Researcher: This site poses a mixed chemical problem. An exposed aromatic ring wants a greasy partner, an arginine close by wants negative charge, and a strand offers its backbone for pairing. The target is acylphosphatase from Pyrobaculum aerophilum, and the binder is a nanobody, a single antibody domain. Both chains are numbered sequentially from their first residue.

Target sequence: MEMARAHVFIRGKVQGVFFRQSMKEVAMRNGVKGWVRNRSDGKTVEAVLEGPRDAVMKVLEWARIGPPGARVEDIEVQWEEYKGEFKDFKILPTV

Starting nanobody: QVQLVESGGGLVQAGGSLRLSCAASGFISRIEDMGWYRQAPGKEREFVAAIRWSGGNTYYADSVKGRFTISRDNAKNTVYLQMNSLKPEDTAVYYCAVEALDSRNLEEINFYWGQGTQVTVSS

How does the starting design meet that problem?

Modeller: In the model, the binder's Tyr37, Phe47, Ala50, Ala97, Glu99 and Phe111 all pack against target Phe18. Binder Glu32, Asp33 and Glu99 form salt bridges with target Arg20, and binder Ile109 pairs backbone to backbone with target Ile91. Nothing here has been tested at the bench: the structures and the effects on binding are all computed.

Researcher: The first step combines D33G in CDR1 with A97F, E99Y and E107K in CDR3. Is this set likely to be harmful to binding?

Modeller: Yes, it is predicted to be very harmful, so the starting design remains the current lead. Asp33 and Glu99 both bridge to target Arg20, and Ala97 and Glu99 pack on target Phe18, while Glu107 only grazes Leu92 and Pro93. The model finds no reliable placement for the new side chains. Losing two acids that face an arginine probably hurts, but the four mutations can't be separated.

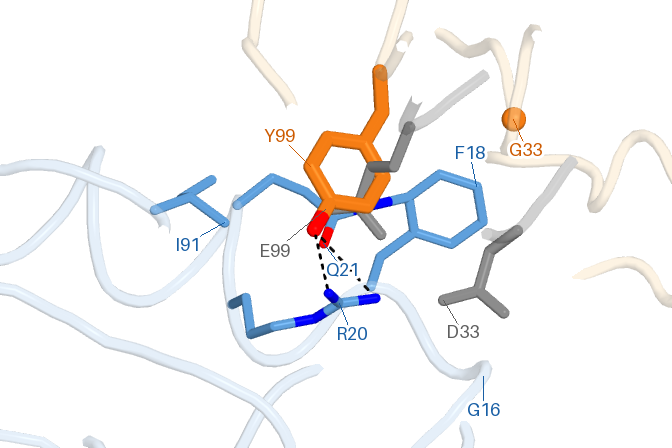
Close-up of E99Y and D33G, with the old side chains gray, the new ones orange, and target residues Gly16, Phe18, Arg20, Gln21 and Ile91 blue. These views use one predicted model apiece and draw its polar contacts as dashes; the text counts only contacts that most of the models share.

Researcher: The next step is a single mutation in CDR2, N57K. Would it disrupt binding to the target?

Modeller: No, it is predicted to enhance binding, and N57K becomes the current lead. The contacts don't explain why, since neither Asn57 nor Lys57 holds a lasting contact with the target. Elsewhere, the Glu32 side chain gains a hydrogen bond to the backbone of target Thr94, and the backbone of binder Tyr60 gains one to Lys13. Phe47 trades its packing on Pro68 and Gly69 for Gly16.

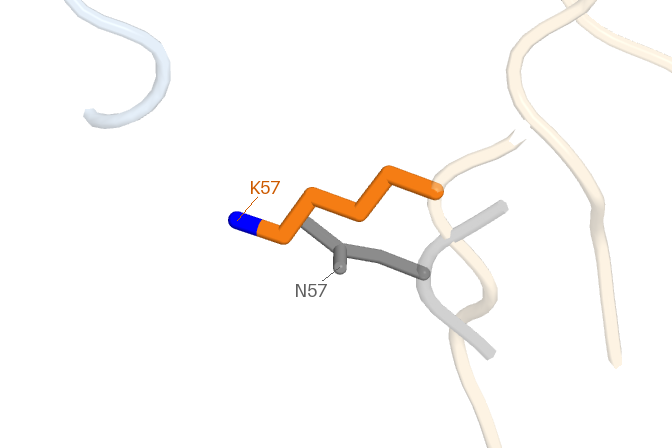
Close-up of N57K, where no target residue is close enough to be drawn.

Researcher: Now D33L in CDR1, A50M in CDR2, and A97Y with F111T in CDR3. Is binding to the target diminished in this variant?

Modeller: Yes, binding is predicted to be greatly diminished, and the N57K design stays in the lead. Before the change, Asp33 bridges to target Arg20, Ala50 and Ala97 sit against Phe18, and Phe111 covers Phe18 and Gln21. The variant has no pose worth trusting. Leucine can't replace the lost charge, which may contribute, though no single mutation can be blamed.

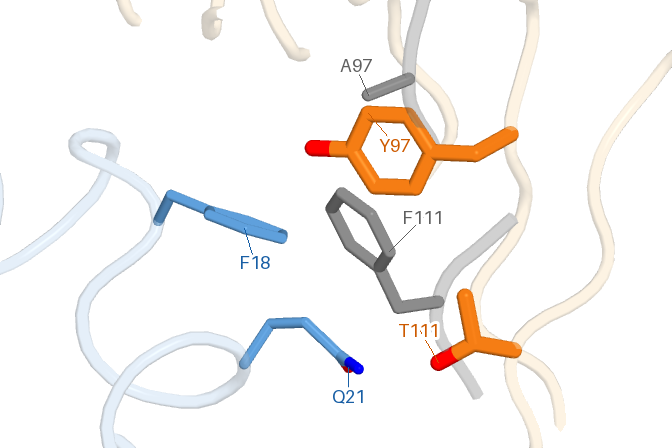
Close-up of F111T and A97Y, with target Phe18 and Gln21.

Researcher: Take position 50 alone, then: A50V, a slightly larger greasy side chain in CDR2. Is it likely to be harmful to binding?

Modeller: Yes, it is predicted to be very harmful, and the current lead is kept. Val50 still packs on target Phe18, just as Ala50 does. The losses are nearby: Tyr59 no longer packs on Gln15, and the backbone of Tyr60 drops its hydrogen bond to Lys13. The likely reason is size, with the extra bulk unsettling the surrounding loop.

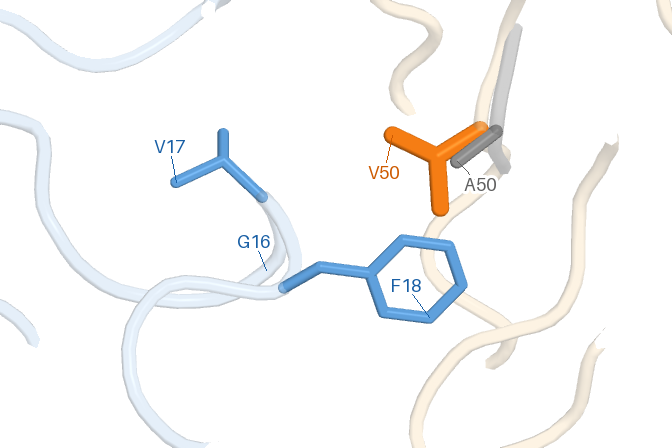
Close-up of A50V, the old binder laid onto the new pose, with target Gly16, Val17 and Phe18.

Researcher: The following step joins D33S and G35I in CDR1 with E99W and E107H in CDR3. Would this disrupt binding to the target?

Modeller: Yes, binding is predicted to be badly disrupted, so the lead doesn't change. Asp33 and Glu99 give up their salt bridges to target Arg20, and Glu99 also its packing on Phe18. Gly35 and Glu107 make only marginal contacts to begin with. No dependable pose emerges. Two lost charges are a plausible cause, but isoleucine at 35 could matter just as much.

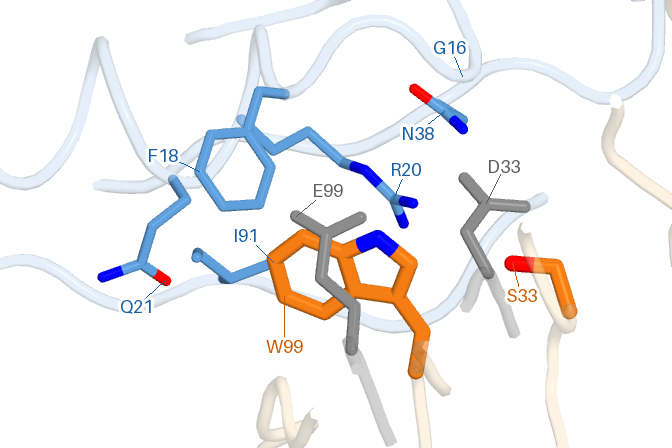
Close-up of E99W and D33S, with target Gly16, Phe18, Arg20, Gln21, Asn38 and Ile91.

Researcher: Back to position 50, with an aromatic that might stack on Phe18: A50W. Is binding diminished in this variant?

Modeller: Yes, strongly diminished by prediction, and the current lead holds. Ala50 rests snugly on target Phe18, whereas the model can't place Trp50 with any confidence. Tryptophan is far larger than alanine, so lack of room is the probable reason.

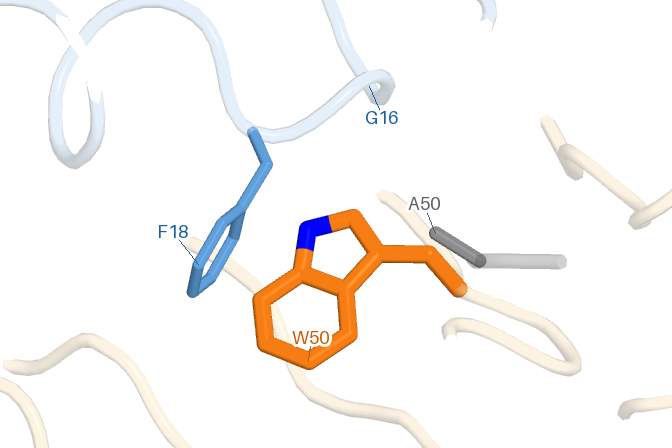
Close-up of A50W, with target Gly16 and Phe18.

Researcher: What about the smallest possible enlargement in CDR1, G35A? Is it likely to be harmful to binding?

Modeller: Yes, it is predicted to be very harmful, and the lead stays as it is. Gly35 only brushes target Phe18, and Ala35 makes no lasting contact at all. So little contact is lost that the size of the drop isn't explained by it; perhaps even one methyl group is too much here.

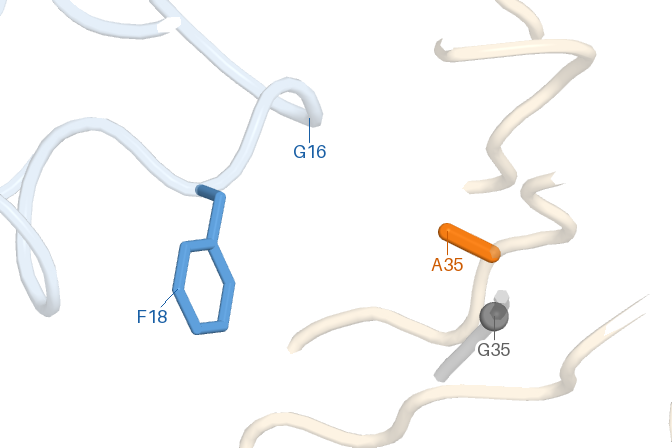
Close-up of G35A, with target Gly16 and Phe18.

Researcher: And a polar, branched side chain at the same place, G35T? Would that disrupt binding to the target?

Modeller: Yes, severe disruption is predicted, and the current lead survives again. Gly35's light touch on target Phe18 gives way to a variant without a credible pose. Threonine is bigger still than alanine, which fits the idea that this spot has little space.

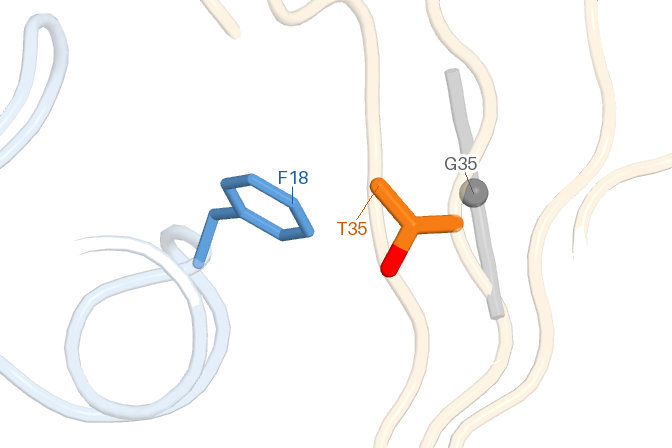
Close-up of G35T, with target Phe18.

Researcher: The next pair is D33N in CDR1, which keeps the shape but drops the charge, and A97Y in CDR3. Is binding to the target diminished?

Modeller: Yes, it is predicted to be much diminished, so neither mutation is carried forward. Asp33's salt bridge with target Arg20 is gone, and Asn33 merely skims Arg20 and Asn38. Tyr97 still packs on Phe18, as Ala97 does, and the Tyr60 backbone loses its hydrogen bond to Lys13. The missing charge is a reasonable suspect, but Tyr97 isn't cleared.

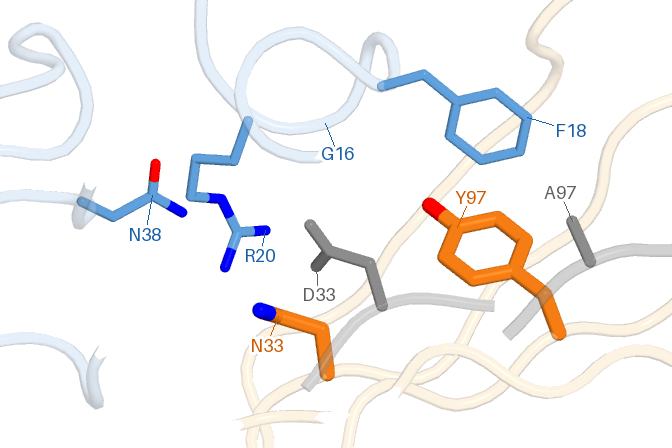
Close-up of D33N and A97Y, with target Gly16, Phe18, Arg20 and Asn38.

Researcher: Then R52N in CDR2 with E108D in CDR3, which shortens an acid without removing its charge. Is the pair likely to be harmful to binding?

Modeller: Yes, very harmful by prediction, and the lead is unchanged. Arg52 hydrogen-bonds to target Gln15, while Asn52 finds no stable partner. Glu108 bridges to Lys24 and packs on Lys90; Asp108 keeps only the packing. Aspartate's shorter reach may cost the bridge, but this step doesn't show which mutation matters more.

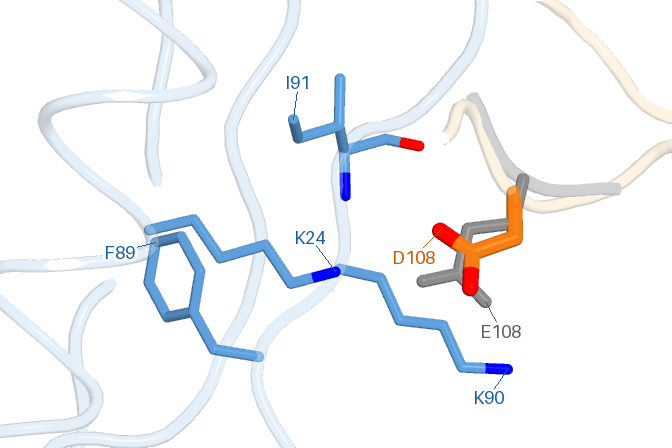
Close-up of E108D, with target Lys24, Phe89, Lys90 and Ile91.

Researcher: A four-part step now: Y59G in CDR2, plus L106P, E107R and I109V in CDR3. Would it disrupt binding to the target?

Modeller: No, it is predicted to enhance binding, and all four mutations enter the current lead. Tyr59 packs on target Gln15 and Gly16; Gly59 instead pairs backbone to backbone with Gly16. Val109 keeps the backbone pairing with Ile91 and the packing on it, but not Ile109's packing on Pro93. Pro106 and Arg107 make only glancing contacts. Lys57 now hydrogen-bonds to the backbone of Gly42. The gain belongs to the set, not to any one member.

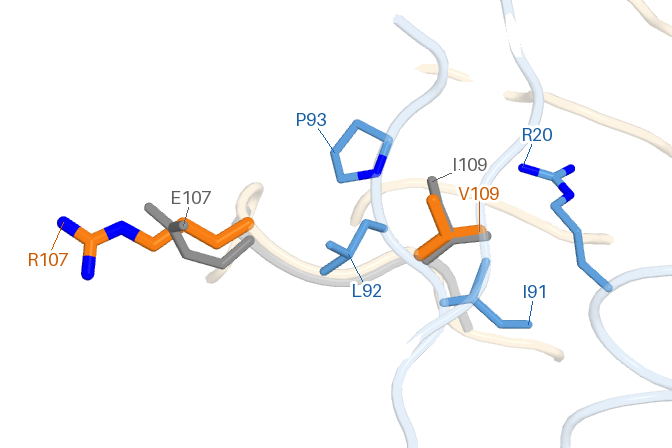
Close-up of I109V and E107R, with target Arg20, Ile91, Leu92 and Pro93.

Researcher: Two quieter CDR3 changes follow, L101I and N110T. Is binding to the target diminished in this variant?

Modeller: No; it is predicted to be enhanced, and both mutations join the lead. Ile101 packs on target Pro93 just as Leu101 does, and neither Asn110 nor Thr110 has a steady contact. Val109 picks up packing on Pro93, while Glu108 gives up its packing on Lys90. A better greasy fit around Pro93 may help, though the two mutations aren't separated.

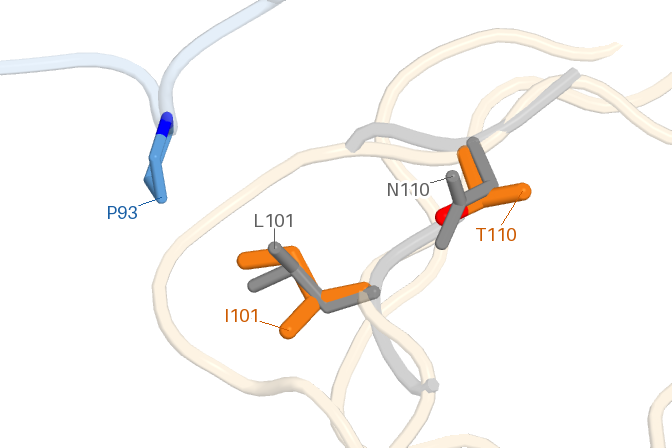
Close-up of L101I and N110T, with target Pro93.

Researcher: G59S in CDR2 and F111I in CDR3 come next. Is this pair likely to be harmful to binding?

Modeller: Yes, it is predicted to be harmful, and the current lead stands. Gly59's backbone pairing with target Gly16 dwindles to loose contacts for Ser59. Ile111 still packs on Phe18 and Gln21, as Phe111 does, but without an aromatic ring. Lys57 also loses its hydrogen bond to the Gly42 backbone. Either mutation could be responsible.

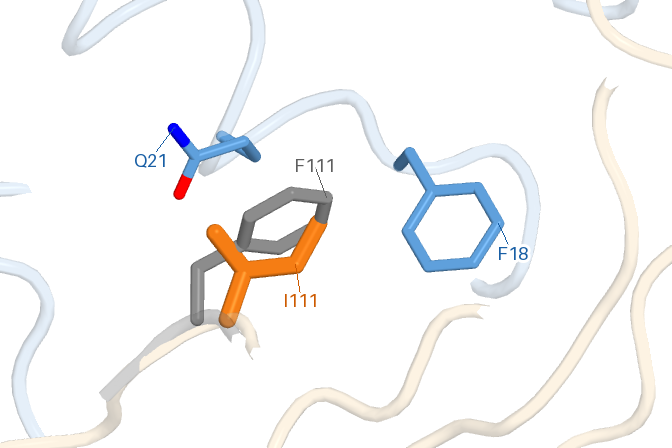
Close-up of F111I, with target Phe18 and Gln21.

Researcher: In CDR3, V109M swaps a compact side chain for a long, flexible one. Would it disrupt binding to the target?

Modeller: Yes, strong disruption is predicted, so Val109 is retained. Met109 keeps the backbone pairing with target Ile91 and the packing on it, but loses Pro93. Further away, Gly59 loses its pairing with Gly16 and Lys57 its bond to Gly42. The longer side chain probably fits this spot less well.

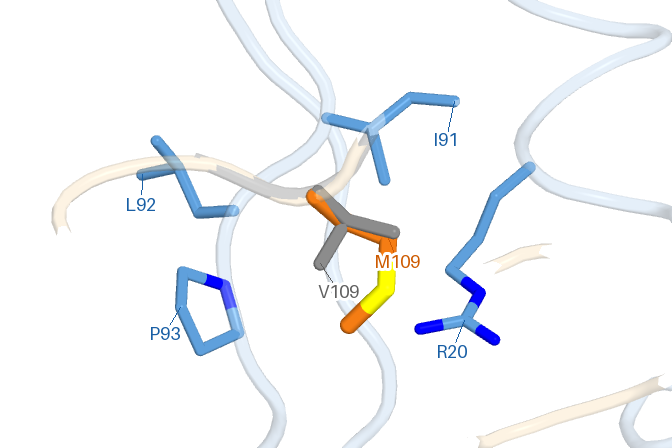
Close-up of V109M, with target Arg20, Ile91, Leu92 and Pro93.

Researcher: Now A50T in CDR2 with I101F in CDR3. Is binding to the target diminished?

Modeller: Yes, greatly diminished according to the model, and the lead remains. Ala50 packs on target Phe18, but Thr50 packs on Gly16 instead. Phe101 holds on to Pro93, as Ile101 does. Glu32 loses its hydrogen bonds to Thr94. Thr50's added size and polarity next to Phe18 may be at fault, though Phe101 can't be ruled out.

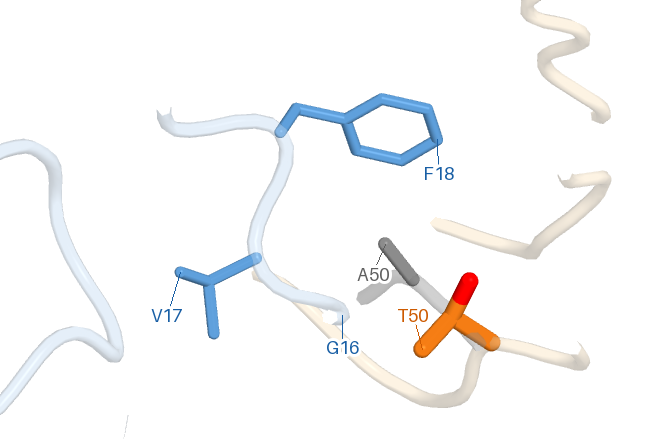
Close-up of A50T, with target Gly16, Val17 and Phe18.

Researcher: A broader step: R30F, D33I and G35N in CDR1, with F111L in CDR3. Is it likely to be harmful to binding?

Modeller: Yes, very harmful by prediction; none of the four is kept. The whole pose shifts. Ile33 loses Asp33's salt bridge to target Arg20 and packs on Gly16. Asn35 now presses on Phe18, Leu111 still covers Phe18 and Gln21, and Phe30 lacks a steady partner. Phe47 comes off Phe18, and binder Lys65 lands near Lys13, where like charges repel. The lost acid may contribute, but the blame is shared.

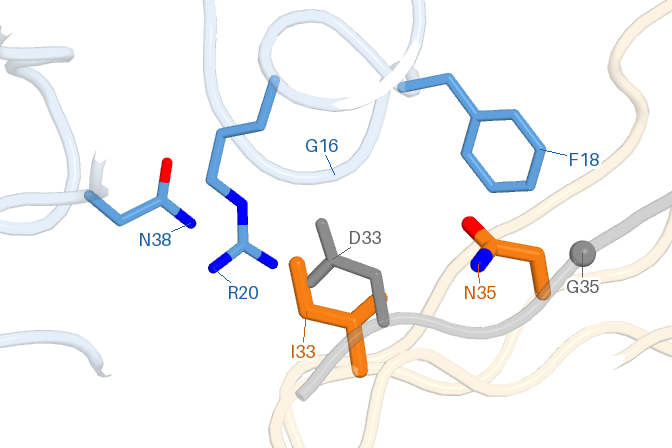
Close-up of D33I and G35N, with target Gly16, Phe18, Arg20 and Asn38.

Researcher: R52N returns, this time alone. Would it disrupt binding to the target?

Modeller: No, binding looks undisturbed in the prediction; with no gain either, the lead keeps Arg52. Arg52 hydrogen-bonds to target Gln15 and packs on it, whereas Asn52 just grazes Gly16. Small gains elsewhere, such as Val109 packing on Leu92, may offset that. In the earlier pair, suspicion therefore shifts towards E108D, though the lead was different then.

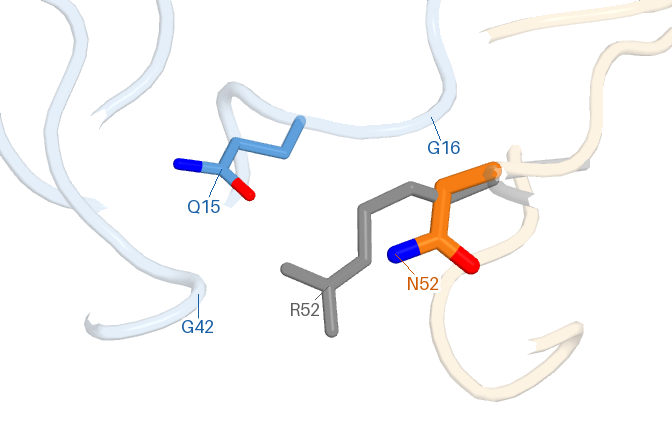
Close-up of R52N, with target Gln15, Gly16 and Gly42.

Researcher: And G35P, a rigid side chain in CDR1? Is binding diminished in this variant?

Modeller: Yes, predicted to be much diminished, and Gly35 stays. Pro35 packs on target Phe18 more firmly than Gly35 does, yet Ala50 and Asp33 lose their own packing there. The bulkier residue seems to displace better-placed neighbours.

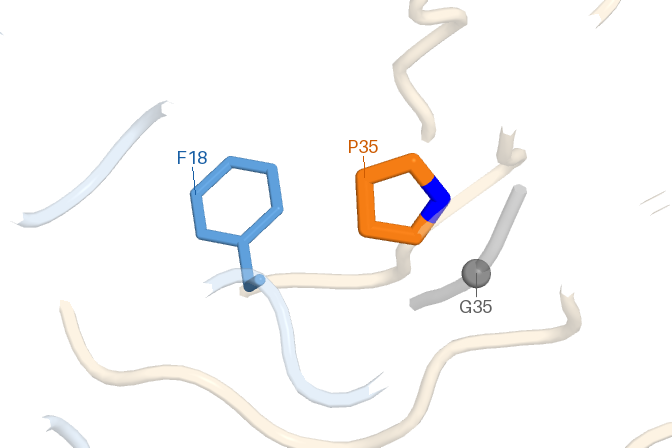
Close-up of G35P, with target Phe18.

Researcher: Which design is the overall best, and how does it compare with the start?

Modeller: It is the lead that carries N57K, Y59G, L101I, L106P, E107R, I109V and N110T, and it is predicted to bind far better than the starting design.

Final nanobody: QVQLVESGGGLVQAGGSLRLSCAASGFISRIEDMGWYRQAPGKEREFVAAIRWSGGKTGYADSVKGRFTISRDNAKNTVYLQMNSLKPEDTAVYYCAVEAIDSRNPREVTFYWGQGTQVTVSS

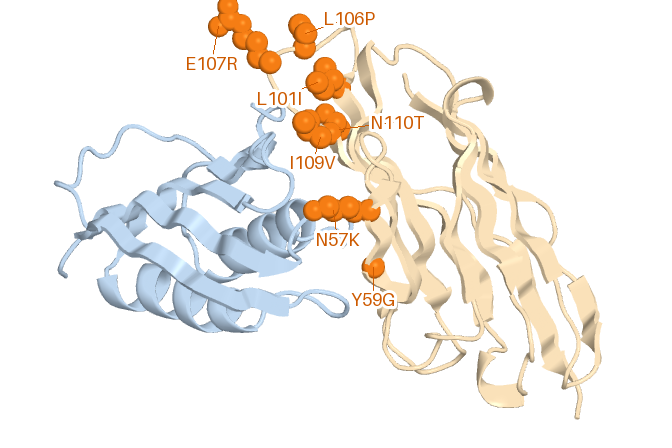
The whole final complex, target pale blue and binder pale orange, with the side chains that differ from the start as orange spheres.

Researcher: So what does this target want from a binder?

Modeller: The predictions favor small residues around target Phe18. Position 50 wants alanine, since valine and tryptophan each fail alone, and position 35 wants glycine, since alanine, threonine and proline each fail alone. Alanine at 97 also looks best, but its aromatic replacements were only tried in company. Phe111 supplies the broad greasy contact, and its substitutes likewise appear only in losing combinations.

Target Arg20 calls for acids: Glu32, Asp33 and Glu99 all bridge to it in the final model. Every set that removes Asp33 or Glu99 does much worse, though never with that change isolated. Glu108 bridges to target Lys90 in the final model, and shortening it looks risky.

Along the strand, position 109 favors a compact, branched side chain beside the backbone pairing with Ile91; valine serves, and methionine should be avoided. Ile101 suits Pro93. Lysine at 57 is favored, and glycine at 59 comes with a winning set, while position 52 tolerates asparagine. Above all, avoid adding bulk at 35 or 50, even where it appears to offer Phe18 more contact.